Scientist: The target is a peptidylprolyl isomerase from Hexamita inflata: MISLILALQAEVVKTVVTEGNGVDYPKEGQMVTVDYIGILNNEEQIKVDTSEYGTALTIKLGQSWVMPGWDLCIAQMSLGEKAKCVIPNELTLGERFGKFDVIYEFTLTKIE

The starting nanobody, numbered sequentially along its chain, is: EVQLVESGGGLVQAGGSLRLSCVASGISVSNNNRAWYRQPPGNERDWVATINSGEATYADSVKGRFTVSRDNAKNTLYLQMNSLEPEDTATYYCWDFMYGIWGQGTLVTVSS

All structures and binding effects here are predicted by computation, not measured in a laboratory.

What does the binder mutation T57D do?

Colleague: Thr57, in CDR2, only grazes the target's Lys60 and Trp65. With aspartate, predicted affinity increases greatly, and this design becomes the baseline. Asp57 forms a salt bridge with Lys60, and that pairing of opposite charges probably explains the gain.

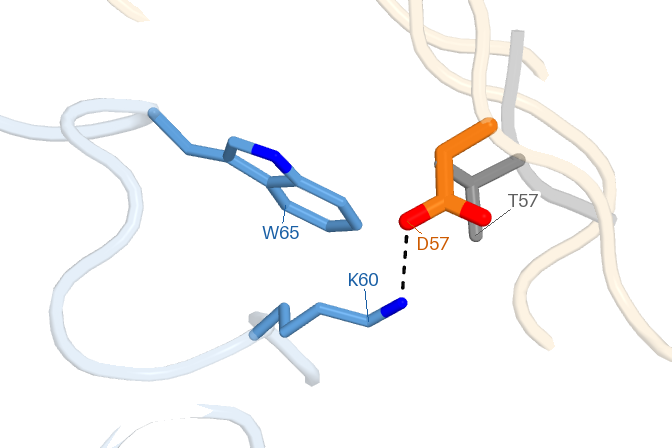
T57D beside target Lys60 and Trp65, with the old side chain gray, the new one orange and target residues blue. The close-ups each come from a single predicted structure, whose polar contacts are dashed; the description keeps to bonds found in a majority of the models.

Scientist: What about F97Y, in CDR3?

Colleague: Phe97 rests against the target's Trp65 and Val66. The design ranks about level, so phenylalanine stays. Tyr97 contacts Leu57, Ile59 and Trp65 and hydrogen-bonds to the Thr58 backbone, but gives up Val66, perhaps an even trade.

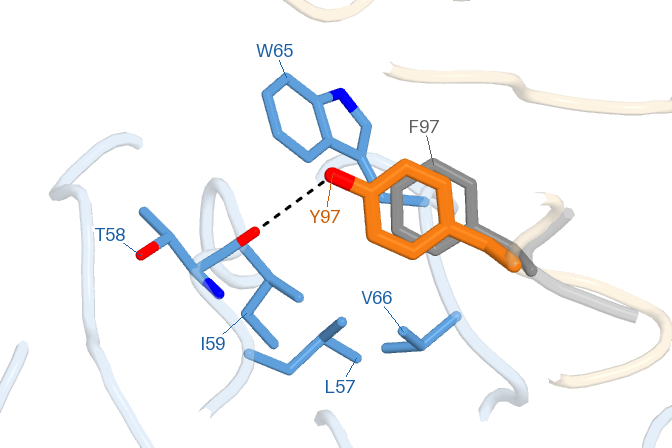
F97Y with target Leu57, Thr58, Ile59, Trp65 and Val66.

Scientist: And Y99D, further along that loop?

Colleague: Tyr99 uses its backbone to hydrogen-bond to the target's Arg96. Predicted affinity is essentially unchanged, and the baseline stands. Asp99 keeps that bond, which suggests the ring is dispensable.

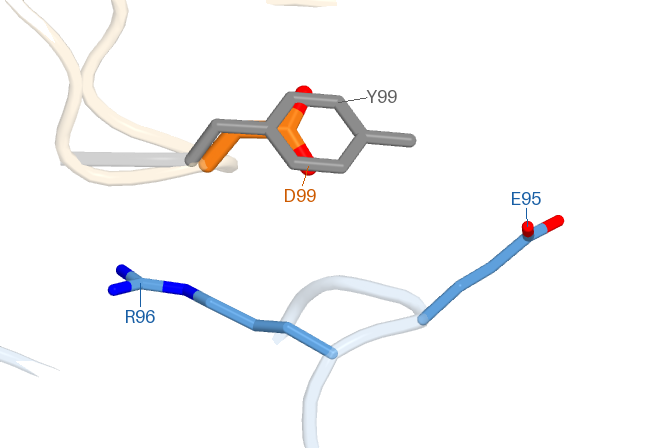
Y99D with target Glu95 and Arg96.

Scientist: How does Y99T compare?

Colleague: It replaces the same tyrosine, with its backbone bond to Arg96. This design is much less likely to bind, by the model, and has no reliable placement on the target. The contacts don't explain why aspartate is tolerated and threonine isn't, though threonine's branching near the backbone might disturb the loop.

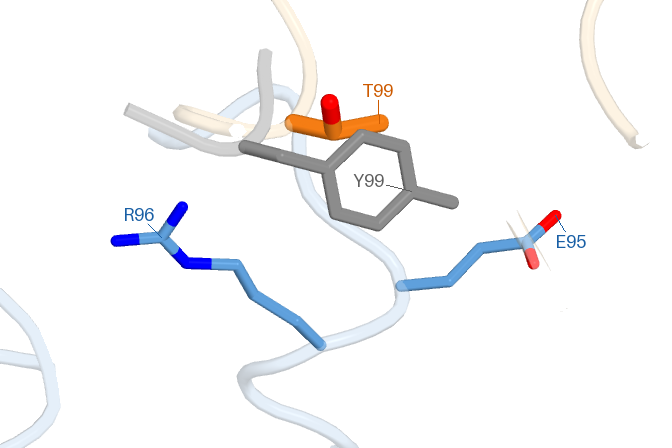
Y99T with target Glu95 and Arg96.

Scientist: What happens with N52I, F97L and M98D together?

Colleague: Asn52, in CDR2, bonds to the target's Gln63 backbone and touches Trp65. Phe97 contacts Trp65 and Val66, while Met98 lies against Leu93 and bonds through its backbone to Arg96. The combination is a far poorer predicted binder. The nanobody shifts, Ile52 and Leu97 keep only Trp65, and Asp98 hardly reaches Leu93. The binder's Asn33 also loses its bonds to the Ser64 and Trp65 backbone. These losses may add up, but no single mutation can be blamed.

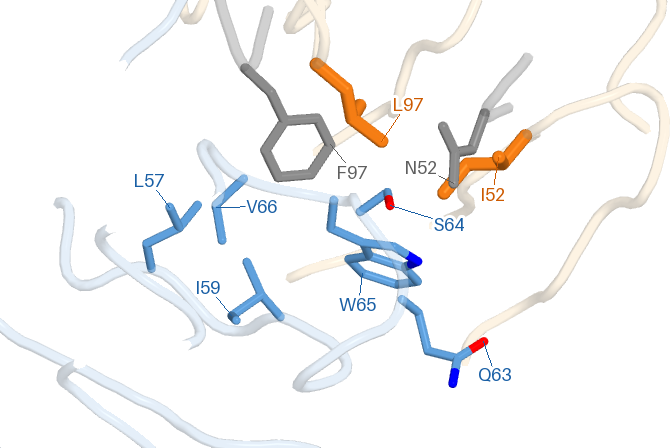
F97L and N52I with target Leu57, Ile59, Gln63, Ser64, Trp65 and Val66.

Scientist: What does G100F change?

Colleague: Gly100, in CDR3, has no side chain and just brushes the target's Asp49 and Arg96. The design ranks higher and is the new baseline. Phe100 packs against Tyr36, Asp49, Met67 and Trp70. Its ring likely fills a largely hydrophobic pocket that glycine leaves empty, outweighing the loss of the binder's Tyr99 bond to Arg96.

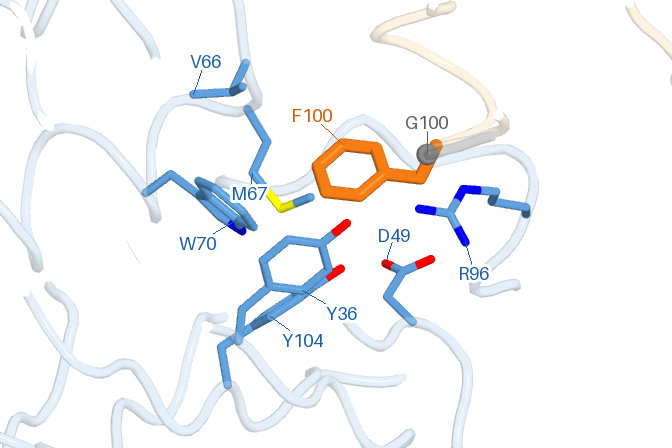
G100F with target Tyr36, Asp49, Val66, Met67, Trp70, Arg96 and Tyr104.

Scientist: Suppose N52F, S53R and F97Y come together?

Colleague: Asn52 bonds to the target's Gln63 backbone, its CDR2 neighbor Ser53 has no lasting contact, and Phe97 sits against Trp65 and Val66. Predicted affinity increases, and all three mutations join the baseline. Phe52 lies on Trp65, Arg53 makes no consistent contact, and Tyr97 again reaches Leu57, Ile59, Trp65 and the Thr58 backbone. Broader aromatic packing may help, but F97Y alone was neutral on an earlier baseline, so the credit belongs to the set.

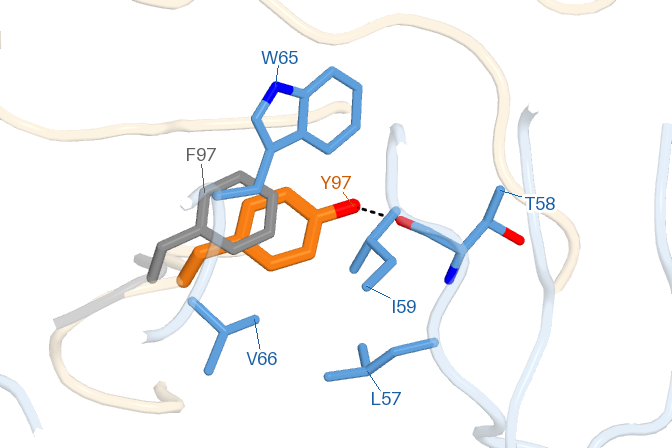
F97Y with target Leu57, Thr58, Ile59, Trp65 and Val66.

Scientist: And T50I with E55D and Y97V?

Colleague: In CDR2, Thr50 touches the target's Trp65 and Glu55 forms a salt bridge with Lys60. Tyr97 has the packing and hydrogen bond just described. This design ranks far lower, with no dependable bound arrangement. Valine lacks the ring and hydroxyl, and aspartate has less reach than glutamate, but the three effects can't be separated.

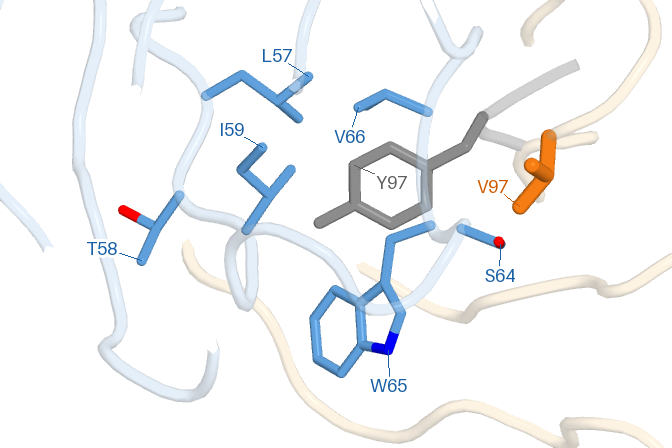
Y97V with target Leu57, Thr58, Ile59, Ser64, Trp65 and Val66.

Scientist: What about Y97A alone?

Colleague: Tyr97 spans the target's Leu57, Ile59 and Trp65 while bonding to Thr58. Predicted affinity decreases sharply, and the model can't place the binder with confidence. A methyl group is presumably too small to cover that hydrophobic patch.

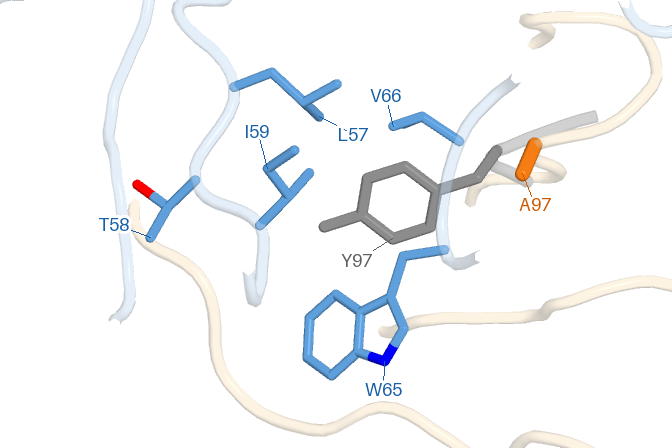
Y97A with target Leu57, Thr58, Ile59, Trp65 and Val66.

Scientist: And with Y97D?

Colleague: The same tyrosine contacts are at stake. The result is a much poorer predicted binder, again with an uncertain position. Aspartate can hydrogen-bond, but burying its charge among nonpolar side chains is probably costly.

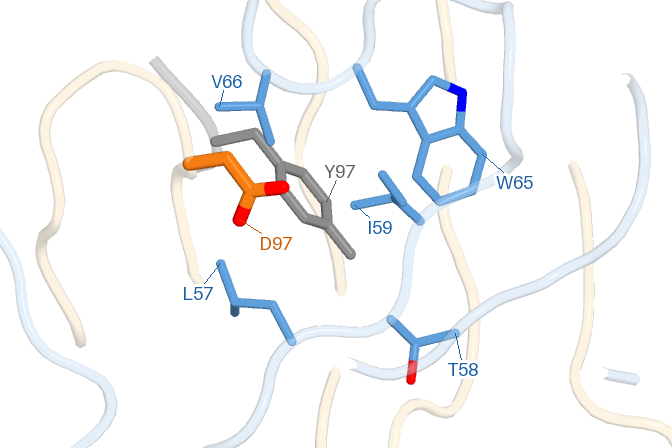
Y97D, laid onto the earlier design's pose, with target Leu57, Thr58, Ile59, Trp65 and Val66.

Scientist: How does F100M fare?

Colleague: In this baseline, Phe100 contacts the target's Tyr36, Asp49, Leu57, Val66, Trp70 and Arg96. Methionine makes the design less likely to bind, by the model. It retains Tyr36, Leu57 and Trp70, and the binder's Glu55 loses its salt bridge to Lys60. A flexible chain seems to fill the pocket less fully than a flat ring.

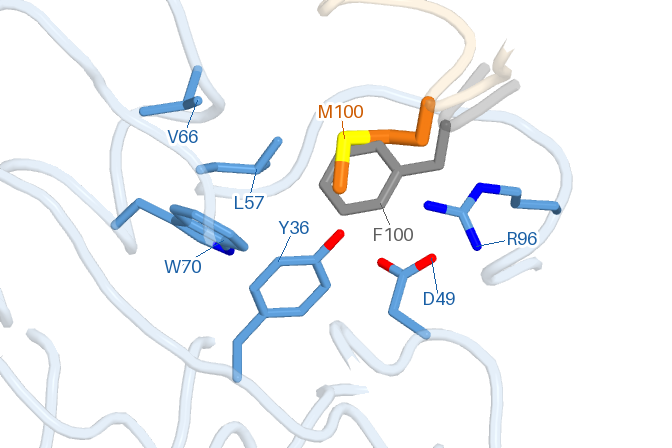
F100M with target Tyr36, Asp49, Leu57, Val66, Trp70 and Arg96.

Scientist: What about F100L?

Colleague: It replaces that same ring in the pocket by Tyr36 and Trp70. The design ranks much lower. Leu100 touches only Asp49 and Arg96, and the Glu55 salt bridge disappears again. Leucine is hydrophobic, but apparently too short to reach the target's aromatic residues.

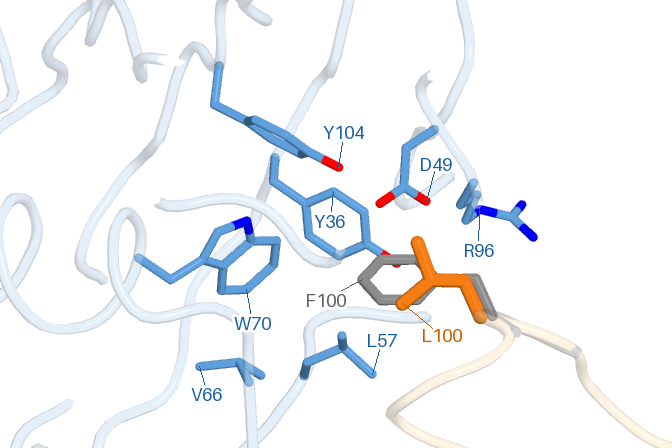
F100L with target Tyr36, Asp49, Leu57, Val66, Trp70, Arg96 and Tyr104.

Scientist: And F100N?

Colleague: Here an amide takes over from the ring and its pocket contacts. Predicted affinity decreases steeply. Asn100 hydrogen-bonds to the target's Asp49, but the packing is gone, as is the Glu55 salt bridge. A polar bond evidently can't make up for that buried surface.

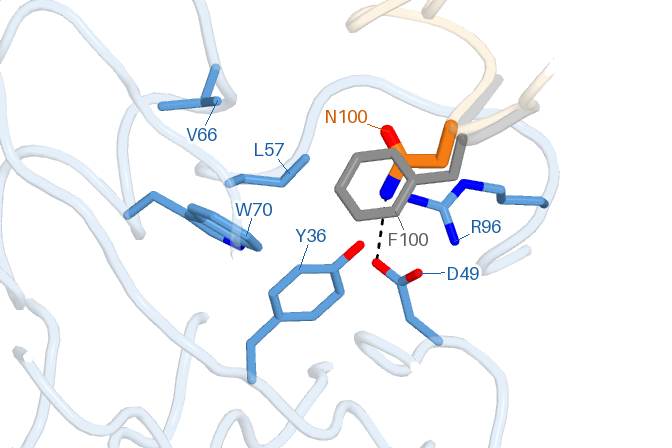
F100N with target Tyr36, Asp49, Leu57, Val66, Trp70 and Arg96.

Scientist: What comes of combining N33G, Y97V and F100L?

Colleague: Asn33, in CDR1, touches the target's Trp65 and bonds to its backbone, while Tyr97 covers the neighboring patch and Phe100 occupies the pocket. By the model, this design is far less likely to bind, and its placement is unreliable. F100L is damaging by itself, so what the other two contribute is unclear.

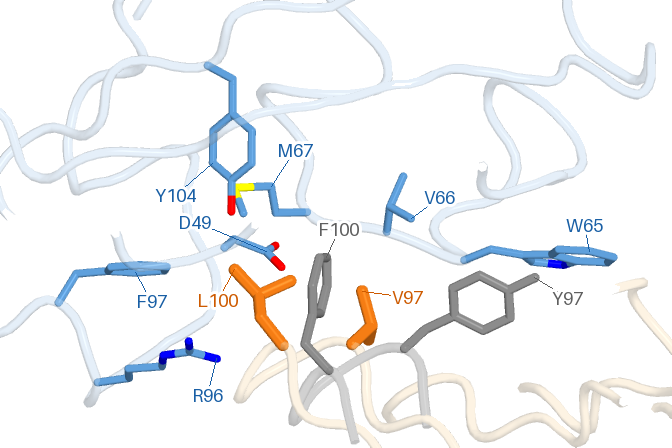
F100L and Y97V with the target's Asp49, Trp65, Val66, Met67, Arg96, Phe97 and Tyr104.

Scientist: What does Y97W do?

Colleague: It puts a larger aromatic where tyrosine meets the target's Leu57, Thr58, Ile59 and Trp65. The design ranks far below the baseline, with no trustworthy bound structure. The double ring may be too bulky for the space.

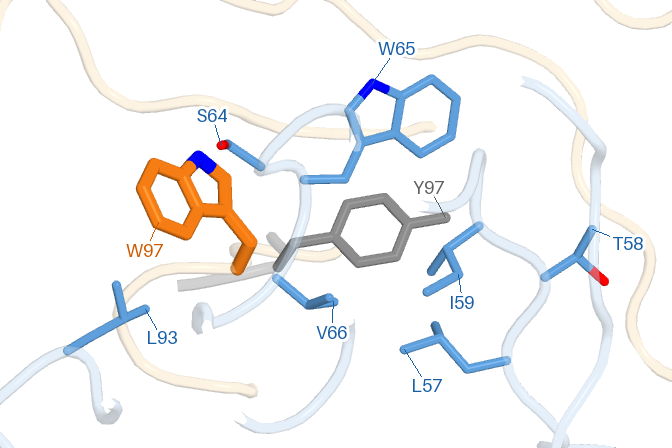
Y97W with target Leu57, Thr58, Ile59, Ser64, Trp65, Val66 and Leu93.

Scientist: And Y97L?

Colleague: Leucine replaces the tyrosine on that same patch. It gives a much poorer predicted binder that the model can't position confidently. Since phenylalanine matched tyrosine earlier, the missing hydroxyl is probably not the whole reason. The site seems to suit a flat, six-membered ring.

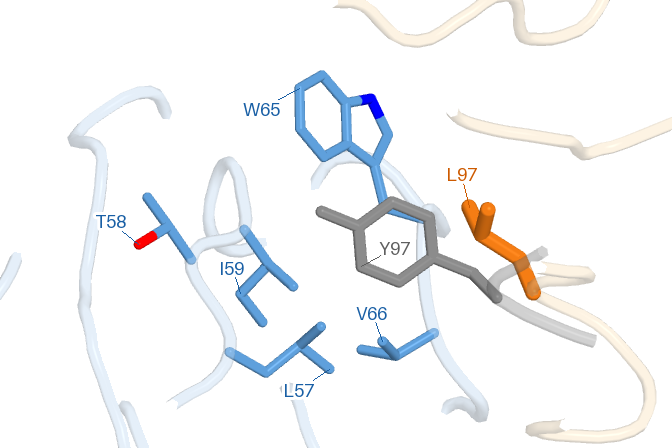
Y97L with target Leu57, Thr58, Ile59, Trp65 and Val66.

Scientist: Back in CDR2, what about F52S?

Colleague: Phe52 leans on the target's Trp65. Predicted affinity hardly moves, and phenylalanine stays. Ser52 only skims Gln63 and Trp65, while the binder's Asn33 regains a bond to the Ser64 backbone. Either that compensates, or the ring contributes little.

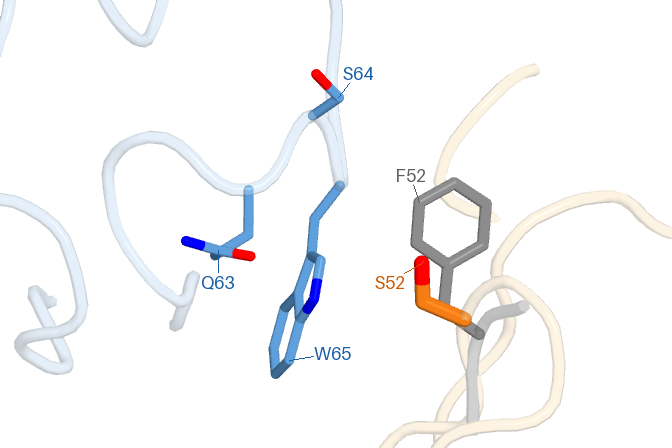
F52S with target Gln63, Ser64 and Trp65.

Scientist: And N33Y?

Colleague: Asn33 contacts both the side chain and backbone of the target's Trp65. The design ranks about the same, so asparagine stays. Tyr33 still touches Trp65 and bonds to the Gln63 backbone instead, which may offset losing the binder's Phe52 packing and Glu55 salt bridge.

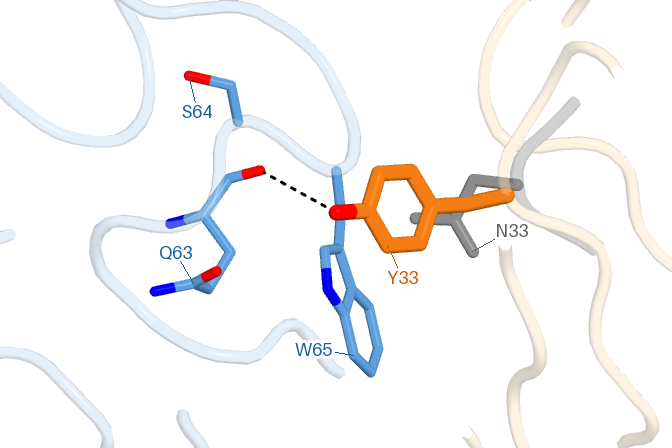
N33Y with target Gln63, Ser64 and Trp65.

Scientist: Which design is best overall?

Colleague: The one with N52F, S53R, T57D, F97Y and G100F. It is a far better predicted binder than the start, with a confidently modelled interface: EVQLVESGGGLVQAGGSLRLSCVASGISVSNNNRAWYRQPPGNERDWVATIFRGEADYADSVKGRFTVSRDNAKNTLYLQMNSLEPEDTATYYCWDYMYFIWGQGTLVTVSS

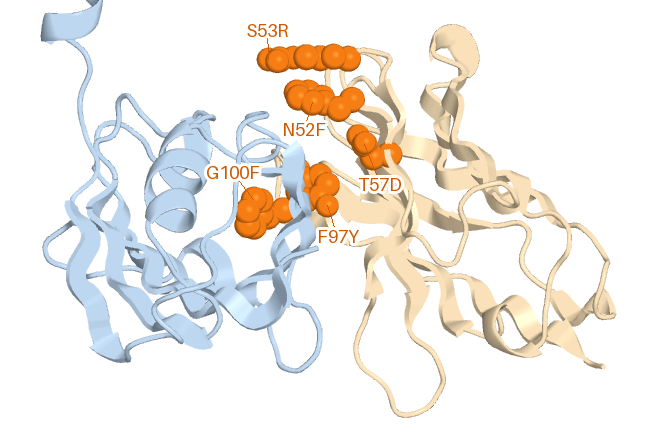
The final complex, with the target pale blue, the binder pale orange and side chains that differ from the start as orange spheres.

Scientist: So what does this target want from a binder?

Colleague: The predictions favor two aromatic anchors and a charge pair. Phenylalanine at binder position 100 fills the pocket by the target's Tyr36 and Trp70. Tyrosine at 97, or phenylalanine on the earlier baseline, packs against Trp65 and its hydrophobic neighbors. Aspartate at 57 pairs with the target's Lys60. Around them, the binder's framework residues Tyr37 and Trp47 meet the strand carrying Leu57 and Thr58, and its positions 33 and 52 tolerate some variation beside Trp65.

The predictions argue against methionine, leucine or asparagine at 100, against small, aliphatic, acidic or oversized side chains at 97, and against threonine at 99. At both anchors, shape appears to matter as well as hydrophobicity.